Q: What is the target?

A: It is an ABM domain-containing protein from Hyphomicrobiales bacteria, possibly just one domain of the full protein. The binder is a nanobody.

Q: The target sequence is: MITLTATIRCKPGAEDVVRAALVEVGDFAAKNEPRTLSFFVTAGDTPGVFVTHERFADRAAMEAHNAGAGSKGFFAATEGLLAGVDVVTGSEIFPPT

The starting nanobody is: QVQLVETGGGLVQAGGSLRLSCAASGNDFSIYNAGWYRQAPGKQRELVAAIVLSGAAGYADSVQGRFTISRDNAKNAVYLQMNSLTPEDTAVYFCNAFFMSRANPFKADTYWGQGTQVTVSS

This is the structural model for those sequences.
């Protein structure tokens, strides 16, 4: 299992569109990406900060998601609206696989 | 092939309004997400407004409260209502859309319109 955590920071006034774009990525993945095992998004305690929690069957599945139409649509929709994106990837160590 | 056609530009006095339209040609692709951008002479193209499939919208600070982006999915079109225009709004306005194939959502790409001139006189 491969995990990806992204911290997404909006520019002022972009929170609603970025929130909706993240929901749309999740909906796309649920319908079209059977190897994206979960796509979980939280609104951070700081306004304009969102955090994704993503699980993939393997690294190839993560790469396919990152290059896929859902992810491309997100970045196209939010071009110029983000203050930053930080990504950390890793392998699951708990629970045991 | 997808083409975006912008209409509604022109000359208007300061304080006036314009409504821009951006419509996709053809029936094979639908607009998933879209935005309006503008470019004044000698300046970089800048975001004006963005809208996602659900209708949620975001705006640049310079136009917040004056401009409204909207969409009509049945017409495959996006609109920009521009109110309280100032000479600083003078630019070529471009629509940009991320399209998905109606038959295959993995066939998707971004397209730009050719632009429409907006000129605001003092």
């Amino acid at each position: 299992m491969i995990t990806l955590t992204a911290t997404i920071r909006c520019k002022p006034g972009a929170e609603d569109v970025v929130r909706a774009a993240l929901v749309e990525v999740g909906d796309f993945a649920a319908k079209n990406e059977p190897r994206t095992l979960s796509f979980f998004v939280t609104a951070g305690d700081t306004p304009g900060v969102f955090v994704t929690h993503e699980r993939f069957a393997d690294r190839a599945a993560m790469e396919a998601h990152n290059a896929g139409a859902g992810s491309k649509g997100f970045f196209a929709a939010t071009e110029g609206l983000l203050a930053g994106v930080d990504v950390v990837t890793g392998s699951e160590i708990f629970p045991p696989t | 092939q997808v083409q975006l056609v912008e209409t509604g530009g022109g000359l208007v006095q300061a304080g006036g309004s314009l409504r821009l339209s951006c419509a996709a040609s053809g029936n094979d692709f639908s607009i998933y997400n879209a935005g309006w951008y503008r470019q004044a002479p000698g300046k970089q193209r800048e975001l004006v407004a963005a809208i996602v499939l659900s209708g949620a919208a975001g705006y640049a600070d310079s136009v917040q409260g004056r401009f409204t982006i909207s969409r009509d999915n049945a017409k495959n079109a996006v609109y920009l209502q521009m109110n309280s225009l100032t000479p600083e709004d003078t630019a070529v306005y471009f629509c940009n859309a991320f399209f998905m194939s109606r038959a295959n959502p993995f066939k998707a790409d971004t397209y730009w319109g050719q632009g429409t001139q907006v000129t605001v006189s003092s």

Where do they meet?

A: The site spans helical target residues from Asp16 to Asn32 and from Ala69 to Ala77, plus loop residues Glu79 to Leu81. Numbering runs sequentially along each chain, with no antibody scheme. All structures and binding outcomes here are computational estimates, and none has been measured.

Q: How does A56F+F98Y fare?

A: It ranks far lower than the start. Binder Ala56 in CDR2 only grazes target Asp16, Val17 and Ala20, while Phe98 in CDR3 rests on target Lys72, Gly73 and Ala76. The candidate has no reliable pose, so contacts cannot explain the drop.

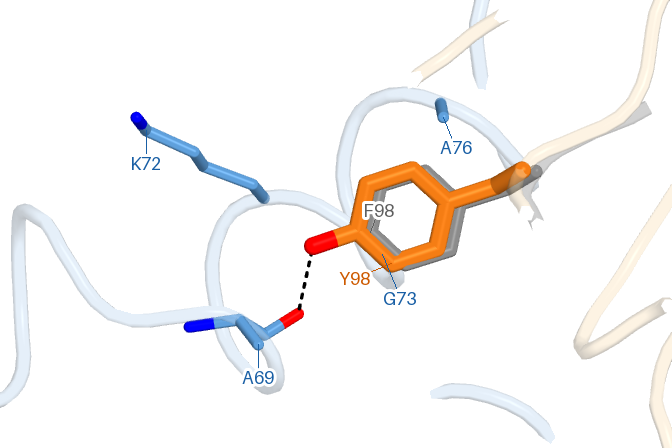
F98Y beside target Ala69, Lys72, Gly73 and Ala76, with the old side chain gray, the new one orange and target residues blue. The close-ups each come from a single predicted structure, whose polar contacts are dashed; the text follows the consensus of the predictions, so the two can differ.

Q: What about V52Y+L53N?

A: This pair is expected to hurt badly. In CDR2, Val52 sits against target Val17, Ala21 and Glu24, and the Leu53 backbone hydrogen-bonds to Glu24. Tyrosine may be too bulky here, though the new pose is uncertain.

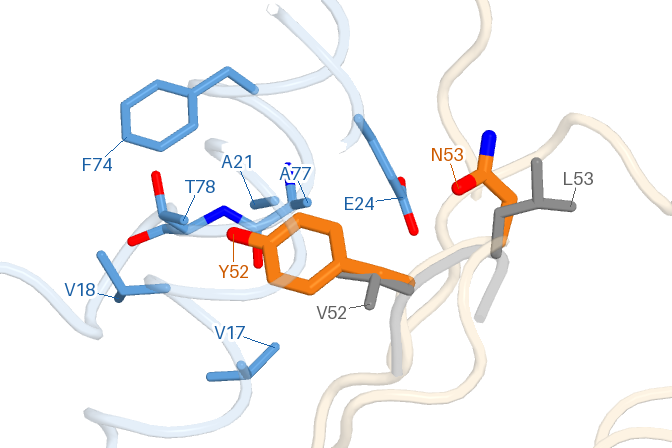
V52Y+L53N laid onto the earlier pose, near target Val17, Ala21 and Glu24.

Q: And G58I+F98S?

A: It also ranks far lower, without a dependable pose. Gly58 in CDR2 only skims target Gly13 and Val17. Isoleucine adds bulk there, while serine removes the ring lying on the target's Lys72–Ala76 stretch; either could be costly.

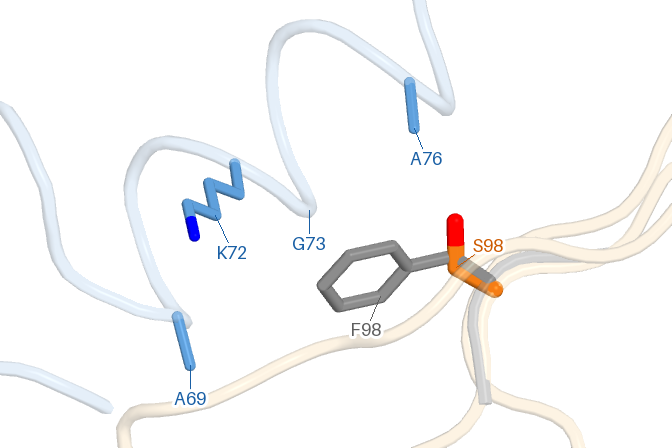
F98S laid onto the earlier pose, near target Lys72, Gly73 and Ala76.

Q: What does N33H+F98H do?

A: It is expected to hurt considerably. Asn33 in CDR1 hydrogen-bonds to the target's Gly73 backbone and touches Ala77. Histidine is larger than asparagine and more polar than phenylalanine, perhaps a poor match for this alanine-rich helix, but the pose is unresolved.

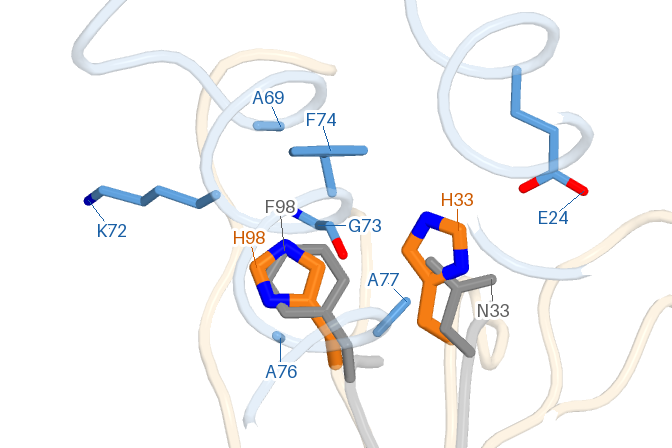
N33H+F98H near target Lys72, Gly73, Ala76 and Ala77.

Q: How about N33P+P105A?

A: The candidate ranks lower. Proline cannot donate Asn33's hydrogen bond, and alanine removes the CDR3 proline ring that meets target Phe28. With no trustworthy pose, the cause stays open, and the start remains the current lead.

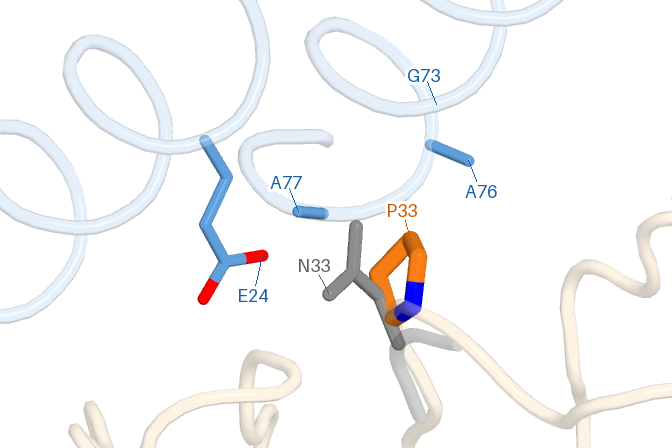
N33P near target Gly73, Ala76 and Ala77.

Q: What happens with N33A+F106L?

A: It ranks far higher and becomes the current lead. Ala33 gives up the bond to target Gly73 but still touches Ala77. In CDR3, Leu106 keeps phenylalanine's contact with target Phe28 and loses the one with Asn32. Binder Ser54 gains a hydrogen bond to target Glu24. Smaller nonpolar side chains may let the loops settle better, though neither mutation can be credited alone.

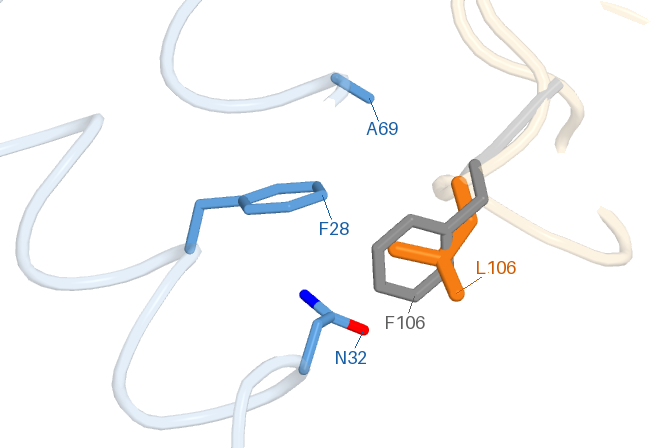
F106L beside target Phe28, Asn32 and Ala69.

Q: On that lead, what does V52I+F98L do?

A: It is expected to hurt badly, and no clear pose emerges. Both mutations stay hydrophobic, so shape may matter: isoleucine adds bulk against target Val17 and Ala21, and leucine lacks the flat ring that covers target Gly73.

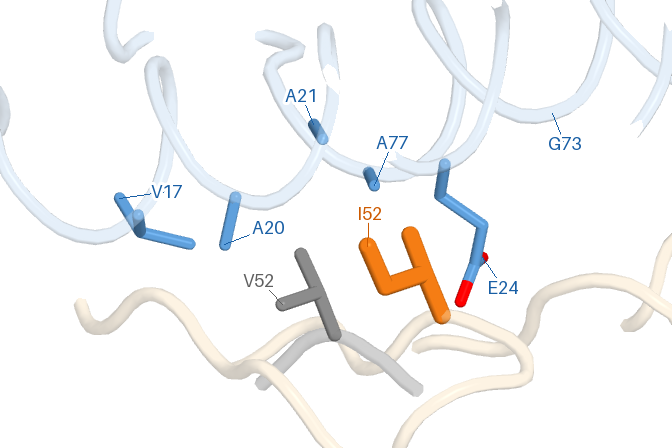
V52I near target Val17, Ala21 and Glu24.

Q: And S54G+L106R?

A: This ranks far lower. Gly54 in CDR2 keeps its backbone bond to target Glu24 but loses the one serine's side chain makes. Arg106 trades contact with target Phe28 for a hydrogen bond to the Asn32 backbone, apparently too little compensation. Binder Val52 also leaves target Val17.

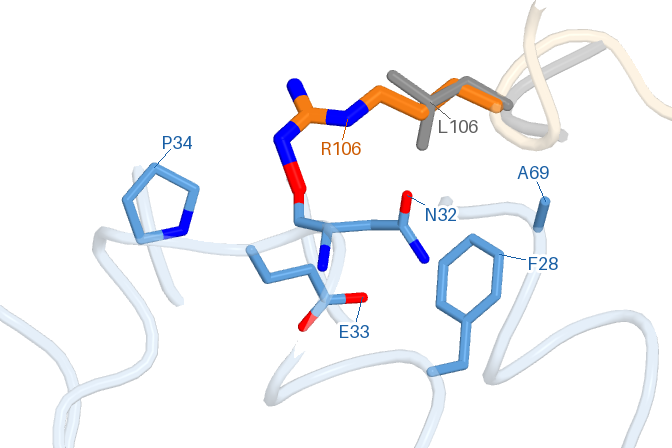
L106R near target Phe28, Asn32 and Glu33.

Q: What about Y32D+G58D?

A: It falls far lower in the ranking and cannot be placed reliably. In the lead, Tyr32 of CDR1 hydrogen-bonds to the target's Glu24 backbone and lies against Gly73. The aspartates may bring unwelcome negative charge near Glu24 and, at position 58, near the target's nonpolar Val17.

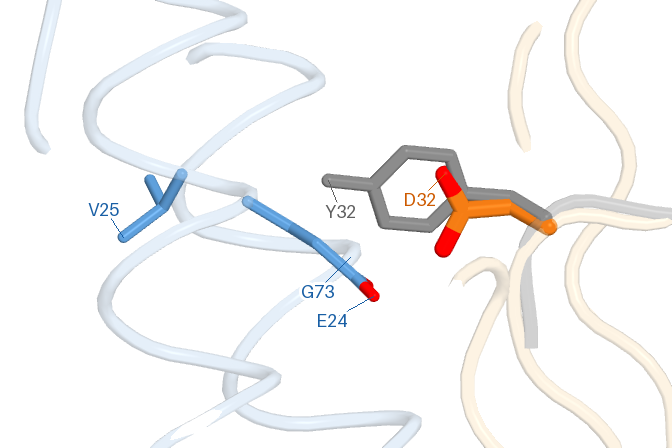
Y32D laid onto the earlier pose, near target Glu24, Val25 and Gly73.

Q: How does A33G+L106D compare?

A: It is expected to hurt greatly. Neither new residue keeps a lasting contact. Glycine lacks the methyl that touches target Ala77, and charged aspartate is a poor partner for the target's Phe28 ring.

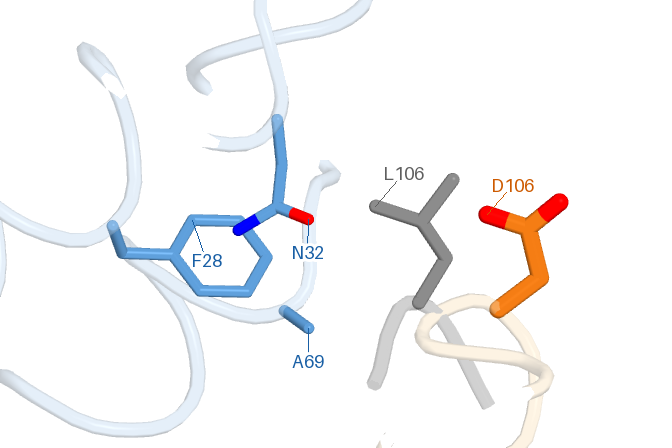
L106D near target Phe28, Asn32 and Ala69.

Q: And A33L+A50V?

A: It ranks far lower. Leu33 reaches target Gly73 as well as Ala77. Val50 in CDR2 presses on target Val17, Ala77 and Leu81, where alanine made only faint contact, and framework Tyr37 bonds to the target's Ala76 backbone. However, binder Tyr32, Val52 and Phe98 lose target Gly73, Val17 and Lys72 respectively, suggesting that the added bulk displaces neighbors.

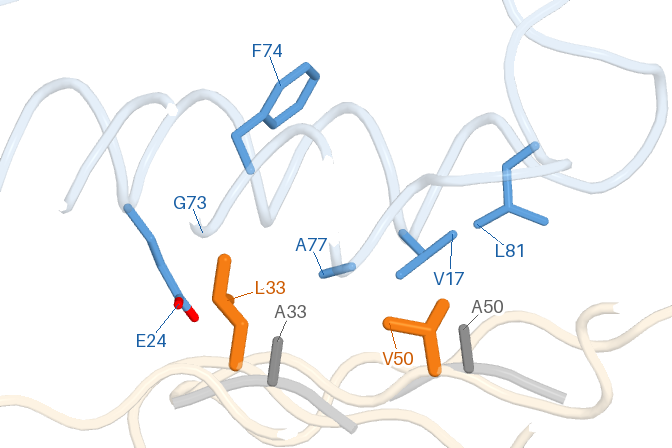
A33L+A50V near target Val17, Gly73, Ala77 and Leu81.

Q: What does Y32F+A108F do?

A: The pair is expected to hurt. Phe32 stays on target Gly73 but lacks the hydroxyl to bond with the Glu24 backbone. Phe108 in CDR3 covers target Gly68, Ala69 and Lys72, where alanine just brushed Ala69. The lost bond may outweigh that new contact.

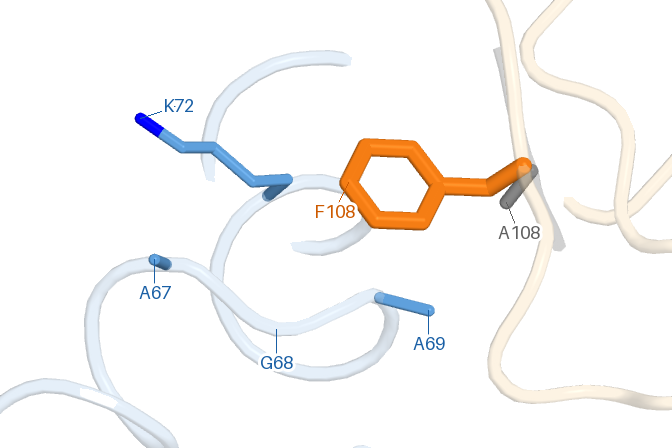
A108F beside target Gly68, Ala69 and Lys72.

Q: How does D28T+F98Y fare?

A: It ranks higher and takes over as the current lead. Tyr98 keeps the ring's contacts with target Lys72, Gly73 and Ala76, and now also touches Ala69 and hydrogen-bonds to its backbone. Binder position 28 in CDR1 has no stable contact either way. The hydroxyl is a plausible contributor, but F98Y ranks far lower alongside A56F on the starting design, so context seems to matter.

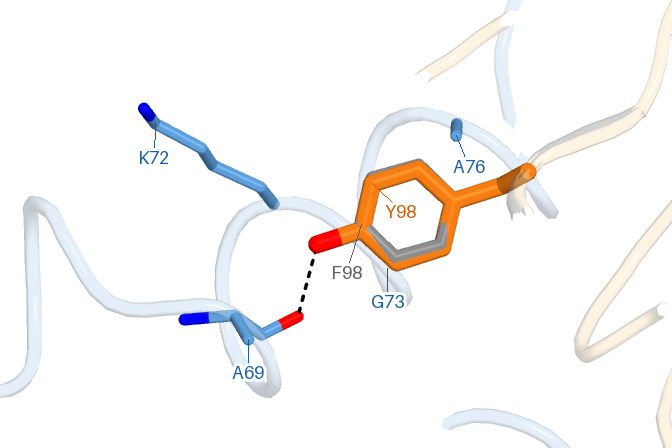
F98Y beside target Ala69, Lys72, Gly73 and Ala76.

Q: From there, what about V52L+L106Y?

A: This is expected to hurt severely, and the pose is uncertain. Leucine may crowd the spot by target Val17 and Ala21, consistent with the other enlargements of binder Val52. Tyrosine also puts a large ring back beside target Phe28.

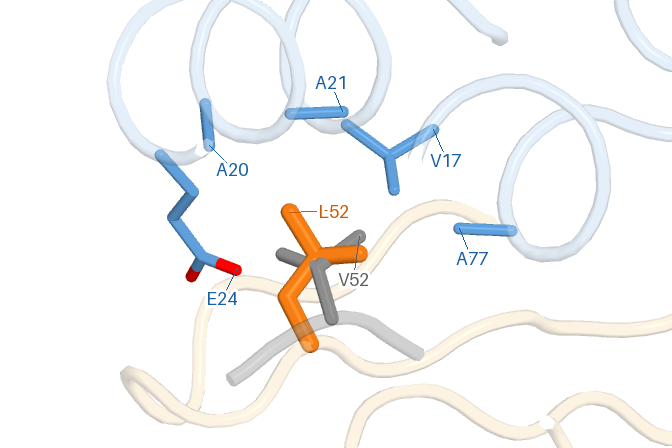
V52L near target Val17, Ala21 and Glu24.

Q: And A33V+L53H?

A: It ranks lower. Val33 adds target Ala76 to its Ala77 contact, and His53 preserves the backbone bond to target Glu24. Yet binder Tyr32 slips off target Gly73, and Tyr37 loses a hydrogen bond to target Glu79. Extra bulk at position 33 may again disturb the fit.

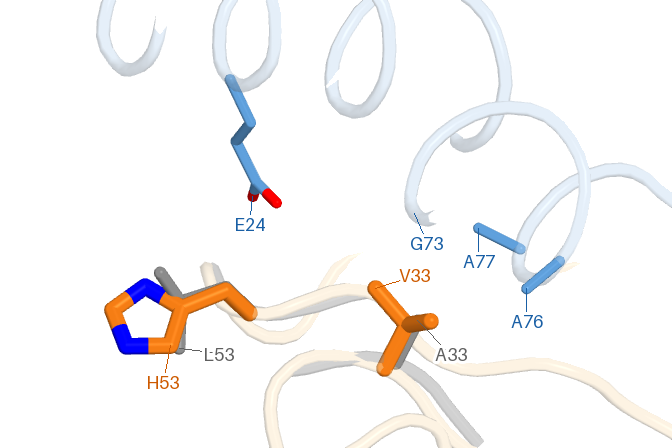
A33V+L53H near target Glu24, Gly73, Ala76 and Ala77.

Q: What happens with A50L+G58R?

A: The candidate ranks far lower. Both positions go from slight to closer contact: Leu50 meets target Leu81, while Arg58 bonds to the target's Pro12 and Gly13 backbones and lies along Gly13, Ala14, Val17 and Leu81. Binder Leu53, Ala56 and Pro105 gain contacts too. But framework Leu47 leaves target Gly80 and Leu81, and Tyr37 loses Glu79, so the larger residues may pry the framework off this loop.

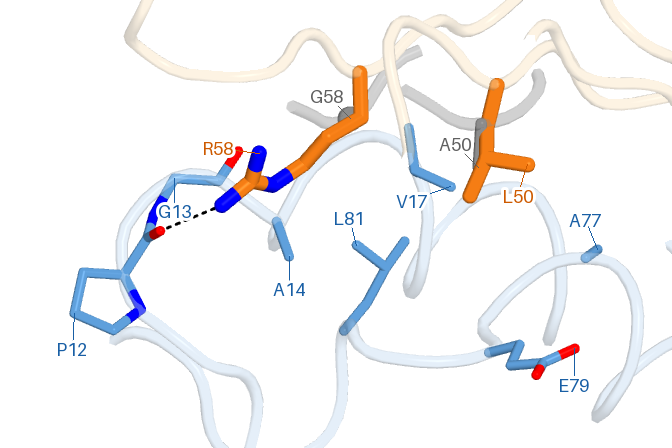
A50L+G58R near target Pro12, Gly13, Val17 and Leu81.

Q: How does A56F+K107I compare?

A: It is expected to help and becomes the current lead. Phe56 lies against target Asp16, Val17 and Ala20, which alanine hardly reached, though binder Val52 loses target Ala21. Position 107 in CDR3 has no persistent contact before or after. The ring plausibly covers exposed helix surface, but its effect is not isolated. The lead already carries Tyr98, so A56F and F98Y can evidently coexist in this background.

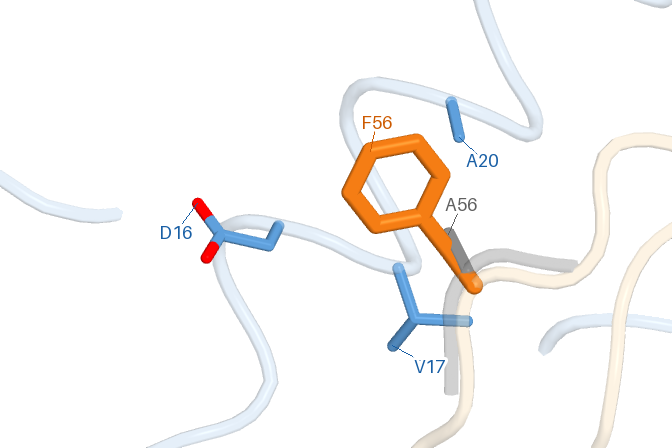
A56F beside target Asp16, Val17 and Ala20.

Q: Which design is best overall?

A: This last lead, carrying D28T+N33A+A56F+F98Y+F106L+K107I, ranks far higher than the start and has a confidently predicted interface.

Its sequence is: QVQLVETGGGLVQAGGSLRLSCAASGNTFSIYAAGWYRQAPGKQRELVAAIVLSGFAGYADSVQGRFTISRDNAKNAVYLQMNSLTPEDTAVYFCNAYFMSRANPLIADTYWGQGTQVTVSS

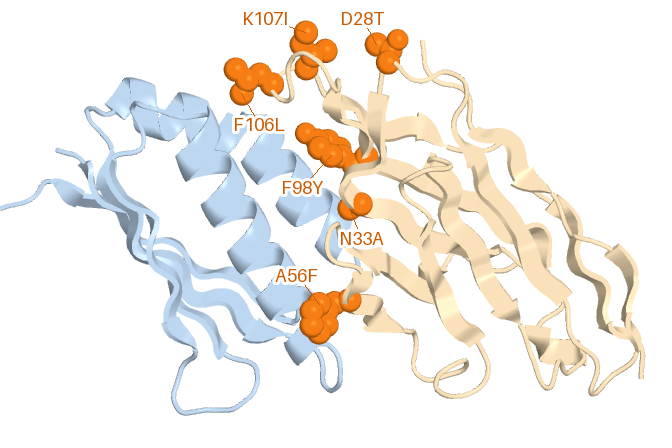
The final complex, with the target pale blue, the binder pale orange and side chains that differ from the start as orange spheres.

Q: What does this target want from a binder?

A: The predictions favor close nonpolar contact anchored by hydrogen bonds. On the binder, that means Tyr98 along the target's Ala69–Ala76 stretch, Tyr32 at Gly73, a small Ala33 at Ala77, and Met100, Pro105 and Leu106 around Phe28. CDR2 does best with compact Val52 and aromatic Phe56 by target Val17, while the Leu53 backbone and Ser54 hold target Glu24. Framework Tyr37 and Leu47 secure the target's Glu79–Leu81 loop.

The predictions disfavor enlarging binder positions 50, 52 and 58, going above or below alanine at 33, charge at 106, and replacing tyrosine at 32 or the six-membered ring at 98. Because the mutations come in pairs, these preferences are inferences. New contacts appear to be a poor bargain when they displace several existing ones.